Minibinder design against a Chelativorans DUF982 protein

The target was a DUF982 domain-containing protein from unclassified Chelativorans.

Target sequence: MNEEQSVQSCFETPVRVAARPGKVREIASPQQAFDFLRTCPVQEGPIYESALEACFTATYDDTAVEDAWRGLKAFAKAHGFLA

Starting binder sequence: MSEIEIIIELLEKLLKIIEEFEAGEPTPESEEEFLKYAKEAHKLIKKQPEEDRKILKEILMELMADFFRLLRERNN

This is the structural model for those sequences.
Amino acid sequence: MNEEQSVQSCFETPVRVAARPGKVREIASPQQAFDFLRTCPVQEGPIYESALEACFTATYDDTAVEDAWRGLKAFAKAHGFLA
Amino acid sequence: MSEIEIIIELLEKLLKIIEEFEAGEPTPESEEEFLKYAKEAHKLIKKQPEEDRKILKEILMELMADFFRLLRERNN
């Protein structure tokens, strides 16, 4: 197991999302979160912008990983995407 | 050189690296350089007035999205 390697570039707890019916995705990293947000059916609003900014930052700055995780979860919860 | 001019240079460097990926010639250093320049560009963009910040950030995010797409395509 390489969990310690993953912690520096990955979420401790993946976020499960279903933006499409029957299609559950497990978002385990800021890079995956950024990709999800850029291809998601909802791409507007202050919660979206905050989540996108945090996830983008976390792709190159490990100190932002917790903010990215929280932002992604808040966005997904607000739009009913949490699985 | 002004911060805007530095940001533009960084964005141009990012675009050149994307062109390397599209041509099939990237190196491991290309990935590291891209993220380094993107980090520097983002830090400077955040210091700009809101109007400039909005435009420059969208350009940077489009470049980053293209970069991650190209990485996915090469790793498939």
């Amino acid at each position: 197991m390489n969990e310690e390697q993953s912690v520096q570039s990955c979420f401790e707890t993946p976020v499960r999302v279903a933006a499409r019916p029957g299609k559950v995705r497990e978002i385990a990293s800021p890079q995956q979160a950024f990709d999800f947000l850029r291809t998601c059916p909802v791409q507007e609003g202050p919660i979206y912008e905050s989540a996108l900014e945090a996830c983008f930052t976390a792709t190159y700055d490990d100190t932002a990983v917790e903010d990215a995780w929280r932002g992604l979860k808040a966005f997904a919860k607000a739009h009913g995407f949490l699985a | 050189m002004s911060e805007i001019e530095i940001i533009i240079e960084l964005l141009e460097k990012l675009l050149k690296i994307i062109e390397e990926f599209e041509a099939g010639e990237p190196t491991p250093e290309s990935e590291e350089e891209f993220l380094k320049y993107a980090k520097e560009a983002h830090k400077l963009i955040k210091k700009q007035p809101e109007e400039d910040r909005k435009i420059l950030k969208e350009i940077l995010m489009e470049l980053m999205a293209d970069f991650f797409r190209l990485l996915r395509e090469r790793n498939n």

All structures and binding effects described here were computed, not measured.

Trial 1. Against the starting design, M to V at position 64 with A to N at position 65 was predicted to give a poorer binder. In the binder's third helix, M64 had rested against target F34 and F56, and A65 against F34. The variant could not be placed reliably, so disruption of this hydrophobic contact was only an inference.

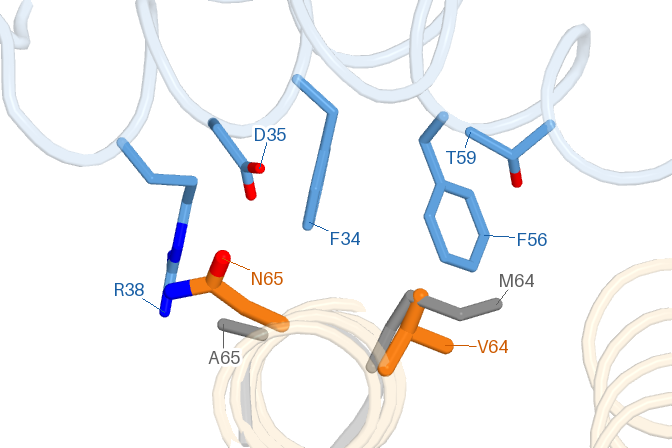
Binder replacements M64V and A65N laid onto the parent pose near target F34, R38 and F56, with old side chains gray, new ones orange and target residues blue. Here and below, any dashes link polar atoms that lie close in one sampled model; the description keeps to bonds found in a majority of the models.

Trial 2. Incorporating K to H at position 39 and M to E at position 64 was expected to reduce affinity sharply. K39, in the binder's second helix, had lain against target Y60. No dependable pose emerged. A carboxylate would probably suit M64's site at target F34 and F56 badly, but either replacement could have contributed.

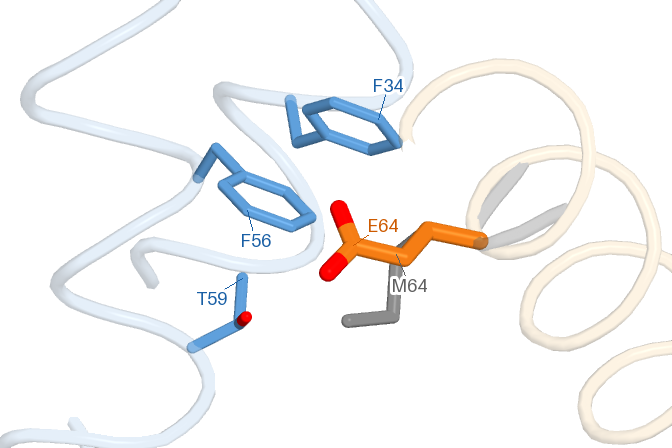
M64E laid onto the parent pose beside target F34, F56 and T59.

Trial 3. The bottom line on L to D at position 35 with L to I at position 60 was poorer predicted binding. Binder L35 had made no consistent target contact, while L60 had leaned on target F56. With the variant's placement uncertain, damage to the binder's own packing could not be told apart from damage to the interface.

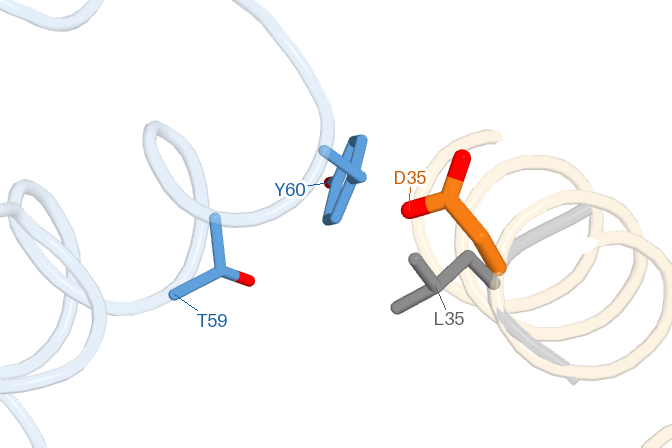
L35D laid onto the parent pose near target T59 and Y60.

Trial 4. Compared with the parent sequence, M to Q at position 61 with A to D at position 65 gave a weaker binder in the prediction. Binder M61 had covered target L52 and F56, and A65 had touched F34. Polar groups plausibly suited this nonpolar surface less well, though no trustworthy pose showed it.

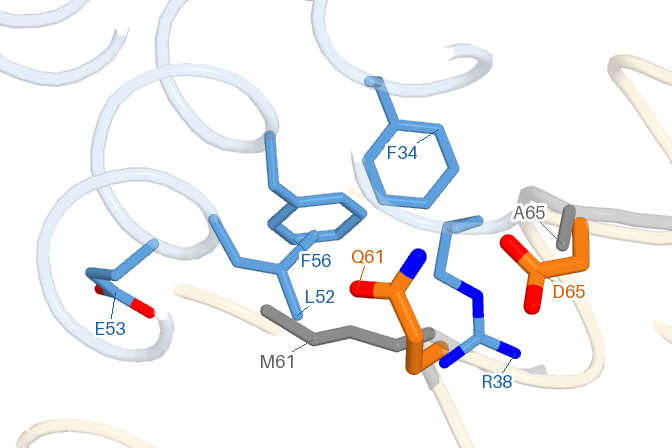
M61Q and A65D laid onto the parent pose near target F34, R38, L52 and F56.

Trial 5. Introducing M to L at position 64 and R to A at position 72 lowered the computed affinity. Alanine could not keep R72's salt bridge to target D35, and branched leucine may have fitted target F34 and F56 less well than flexible methionine. The pose was unresolved, and neither effect was isolated.

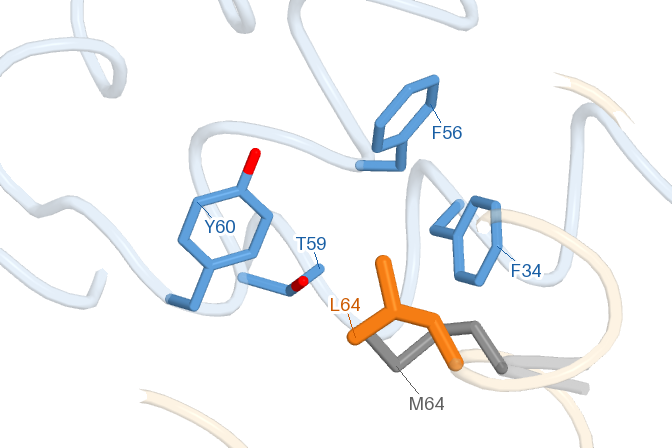
M64L beside target F34, F56, T59 and Y60.

Trial 6. For K to R at position 46 with A to V at position 65, the net result was poorer predicted binding. Binder K46 had only grazed target E53. Valine may have crowded target F34 where alanine had fitted, but the model offered no reliable arrangement to confirm this.

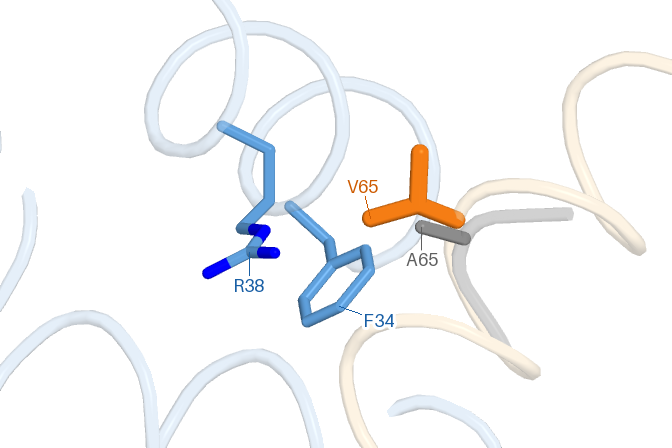
A65V beside target F34 and R38.

Trial 7. Against the parent sequence, E to R at position 58 was predicted to make a far better binder. The salt bridge from binder E58 to target R38 disappeared, and R58 found no lasting partner. Meanwhile, binder M61 reached target F34 and A65 settled against R38. Closer seating of the third helix may have helped, though the contacts did not fully explain so large a gain. This variant became the parent sequence.

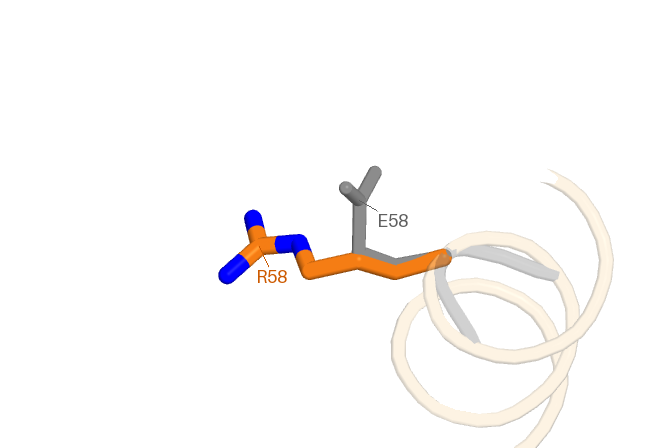
E58R with the old binder laid onto the new pose, with no target residue near enough to be drawn.

Trial 8. Incorporating K to Y at position 39 and H to F at position 42 was expected to cut affinity greatly. Binder H42 had hydrogen-bonded to target E53 and Y60 while touching F56 and Y60. F42 lay against E53 and F56 but could form neither bond, and Y39 met target T57 and Y60. The binder shifted, gaining a K46 salt bridge to E53 but losing the one from K57, along with M61's contact with F56. Extra aromatic surface apparently could not substitute for the polar interactions.

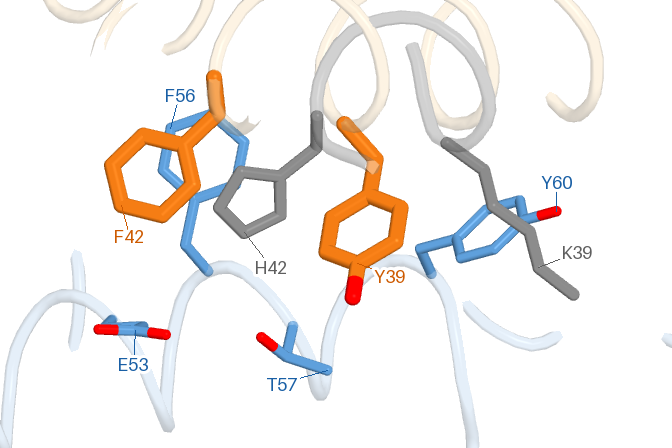
H42F and K39Y near target E53, F56, T57 and Y60.

Trial 9. The bottom line on L to S at position 35 with H to G at position 42 was much poorer predicted binding. Binder L35's faint contact with target T59 and Y60 vanished, and G42 only brushed Y60. The pose moved, with binder K46 pairing with target D61 and F68 leaving T59. Removing the histidine probably cost an anchor, and glycine may also have loosened the helix.

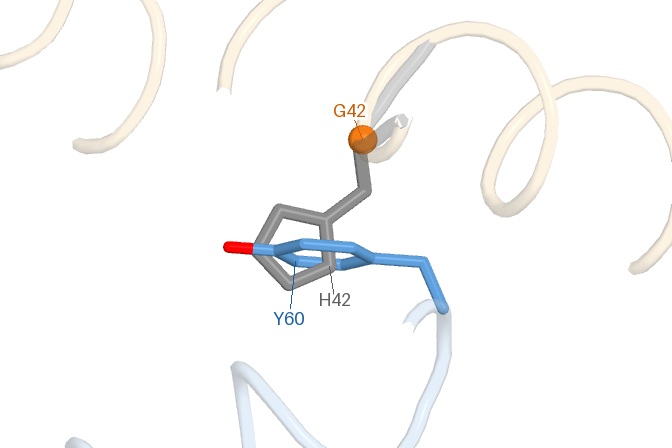
H42G near target Y60, with the old binder laid onto the new pose.

Trial 10. Relative to the parent sequence, M to F at position 61 with F to I at position 68 yielded a better binder in the model. F61 kept methionine's contacts with target F34, L52 and F56 and added E53. I68 stayed on target Q31 and F34, exchanging T59 for D35. The pair may have matched the hydrophobic surface better, though neither could be credited alone. Both were carried forward.

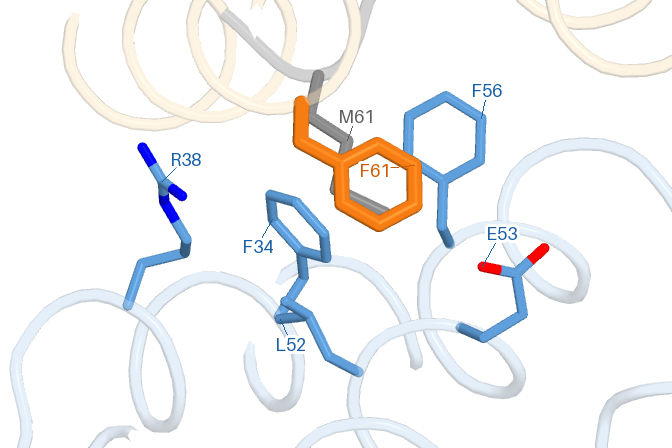
M61F among target F34, R38, L52, E53 and F56.

Trial 11. Introducing K to L at position 46 left the predicted affinity about the same. Both side chains made only glancing contact with target E53, suggesting that the charge at this peripheral position mattered little. The parent sequence kept K46.

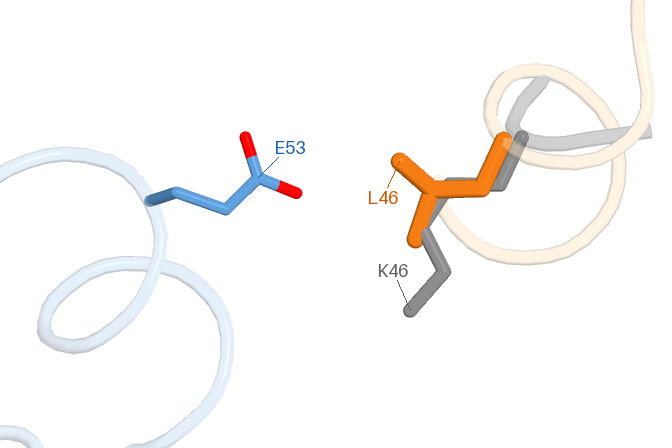
K46L near target E53.

Trial 12. For K to L at position 46 with A to S at position 65, the net result was essentially unaffected binding in the prediction. L46 again just skimmed target E53. Binder S65 hydrogen-bonded to target R38, which alanine had merely touched, while F61 lost contact with E53. Given trial 11, serine appeared tolerated without clear benefit, and neither replacement was kept.

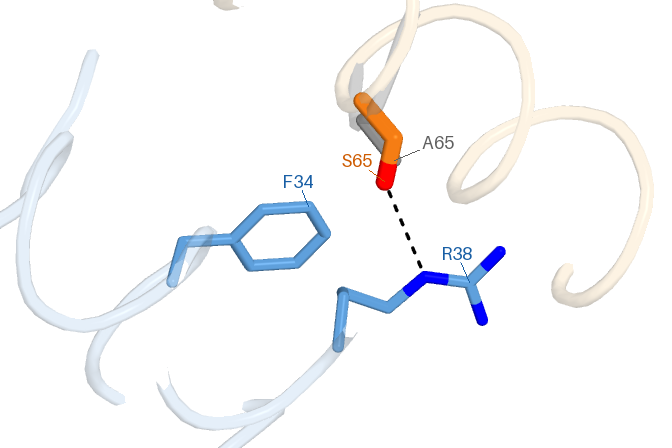
A65S beside target F34 and R38.

Trial 13. Against the parent sequence, K to D at position 39 was predicted to leave a far poorer binder. D39 still lay against target Y60, which binder L35 now also reached, but binder F61 lost E53 and I68 lost D35. These modest changes hardly explained the drop. Lysine's long, positive side chain may have suited Y60 and the target's acidic surroundings better than a short, negative one.

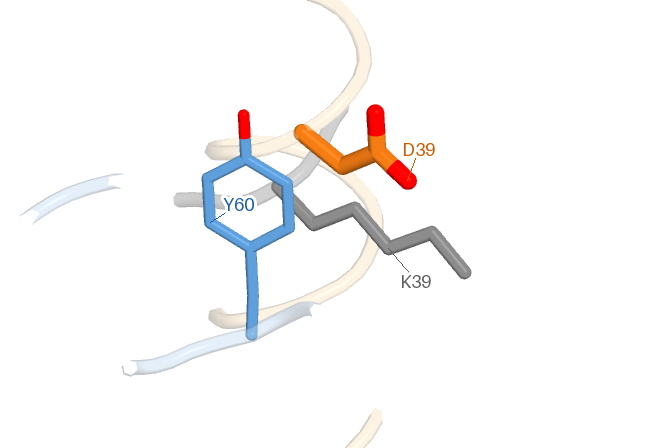
K39D beside target Y60.

Trial 14. Incorporating H to V at position 42 and L to F at position 60 was expected to reduce affinity severely. Valine could not reproduce H42's hydrogen bonds to target E53 and Y60, and phenylalanine may have been too bulky for L60's place against target F56. No credible pose was available to test either idea.

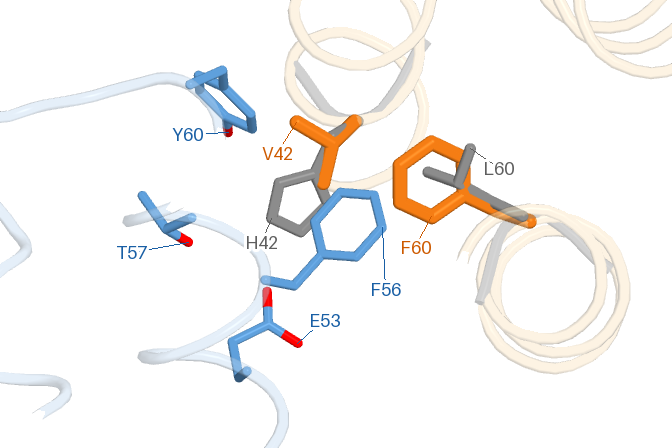
H42V and L60F laid onto the parent pose near target E53, F56, T57 and Y60.

Trial 15. The bottom line on F to M at position 61 with R to K at position 72 was little change in predicted binding. Binder M61 retained target F34, L52 and F56 but not E53. K72 did not sustain the salt bridge to target D35, binder I68 also left D35, and L35 gained target Y60. Neither the ring at 61 nor that salt bridge seemed essential here. The parent sequence stayed.

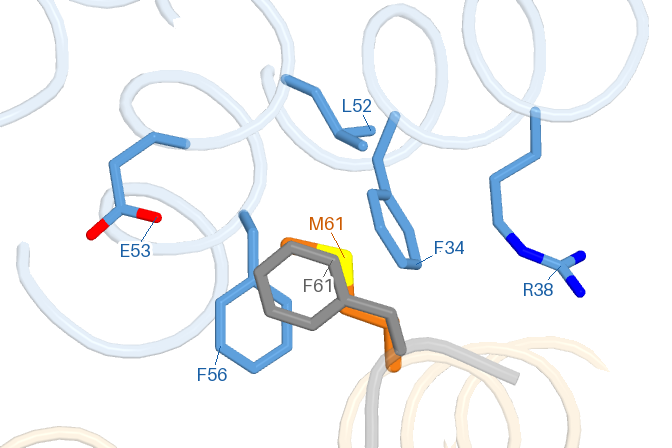
F61M among target F34, R38, L52, E53 and F56.

Trial 16. Compared with the parent sequence, R to E at position 58 with A to S at position 65 was predicted to make a better binder. Binder E58 regained its salt bridge to target R38, S65 hydrogen-bonded to the same arginine, and F61 lost contact with E53. Serine had seemed neutral in trial 12, so the gain may have come from glutamate or from the pairing. The contrast with trial 7 suggested that the preference at 58 depended on neighbouring residues. Both replacements were kept.

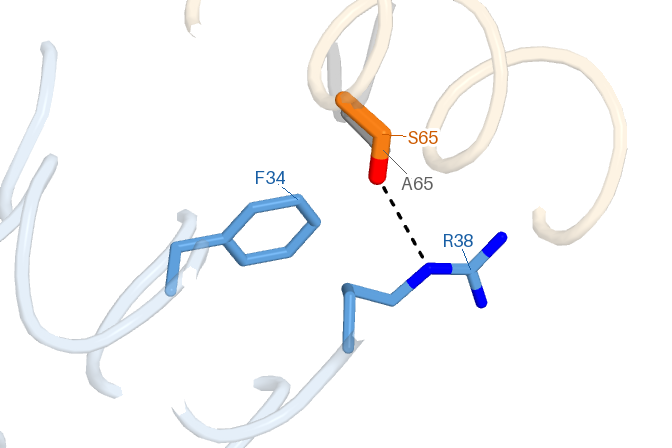
A65S beside target F34 and R38.

The design from trial 16 was the best overall and was predicted to bind far better than the start. It differed by M to F at position 61, A to S at position 65 and F to I at position 68.

Final binder sequence: MSEIEIIIELLEKLLKIIEEFEAGEPTPESEEEFLKYAKEAHKLIKKQPEEDRKILKEILFELMSDFIRLLRERNN

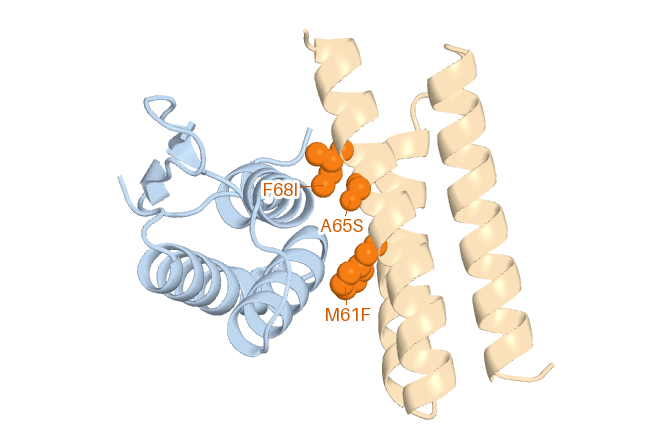
The whole final complex, with the target pale blue, the binder pale orange and side chains that differ from the start as orange spheres.

The predictions favored a hydrophobic third-helix face over target F34, L52 and F56: leucine at binder position 60, phenylalanine or methionine at 61, methionine at 64, and isoleucine at 68, reaching toward target Q31 and D35. On the second helix, they favored K39 against target Y60 and H42 hydrogen-bonding to E53 and Y60. Polar partners bordered this core in the final model, with binder E58, E62 and a small S65 engaging target R38, K57 pairing with E53, and R72 with D35. Position 46 tolerated leucine, and the preferred charge at 58 appeared to depend on context.

The clearest thing to avoid was aspartate at binder position 39. The predictions also disfavored variants that replaced H42, L60 or M64, made 61 polar, or put asparagine, aspartate or valine at 65, although all of those were tested only in pairs.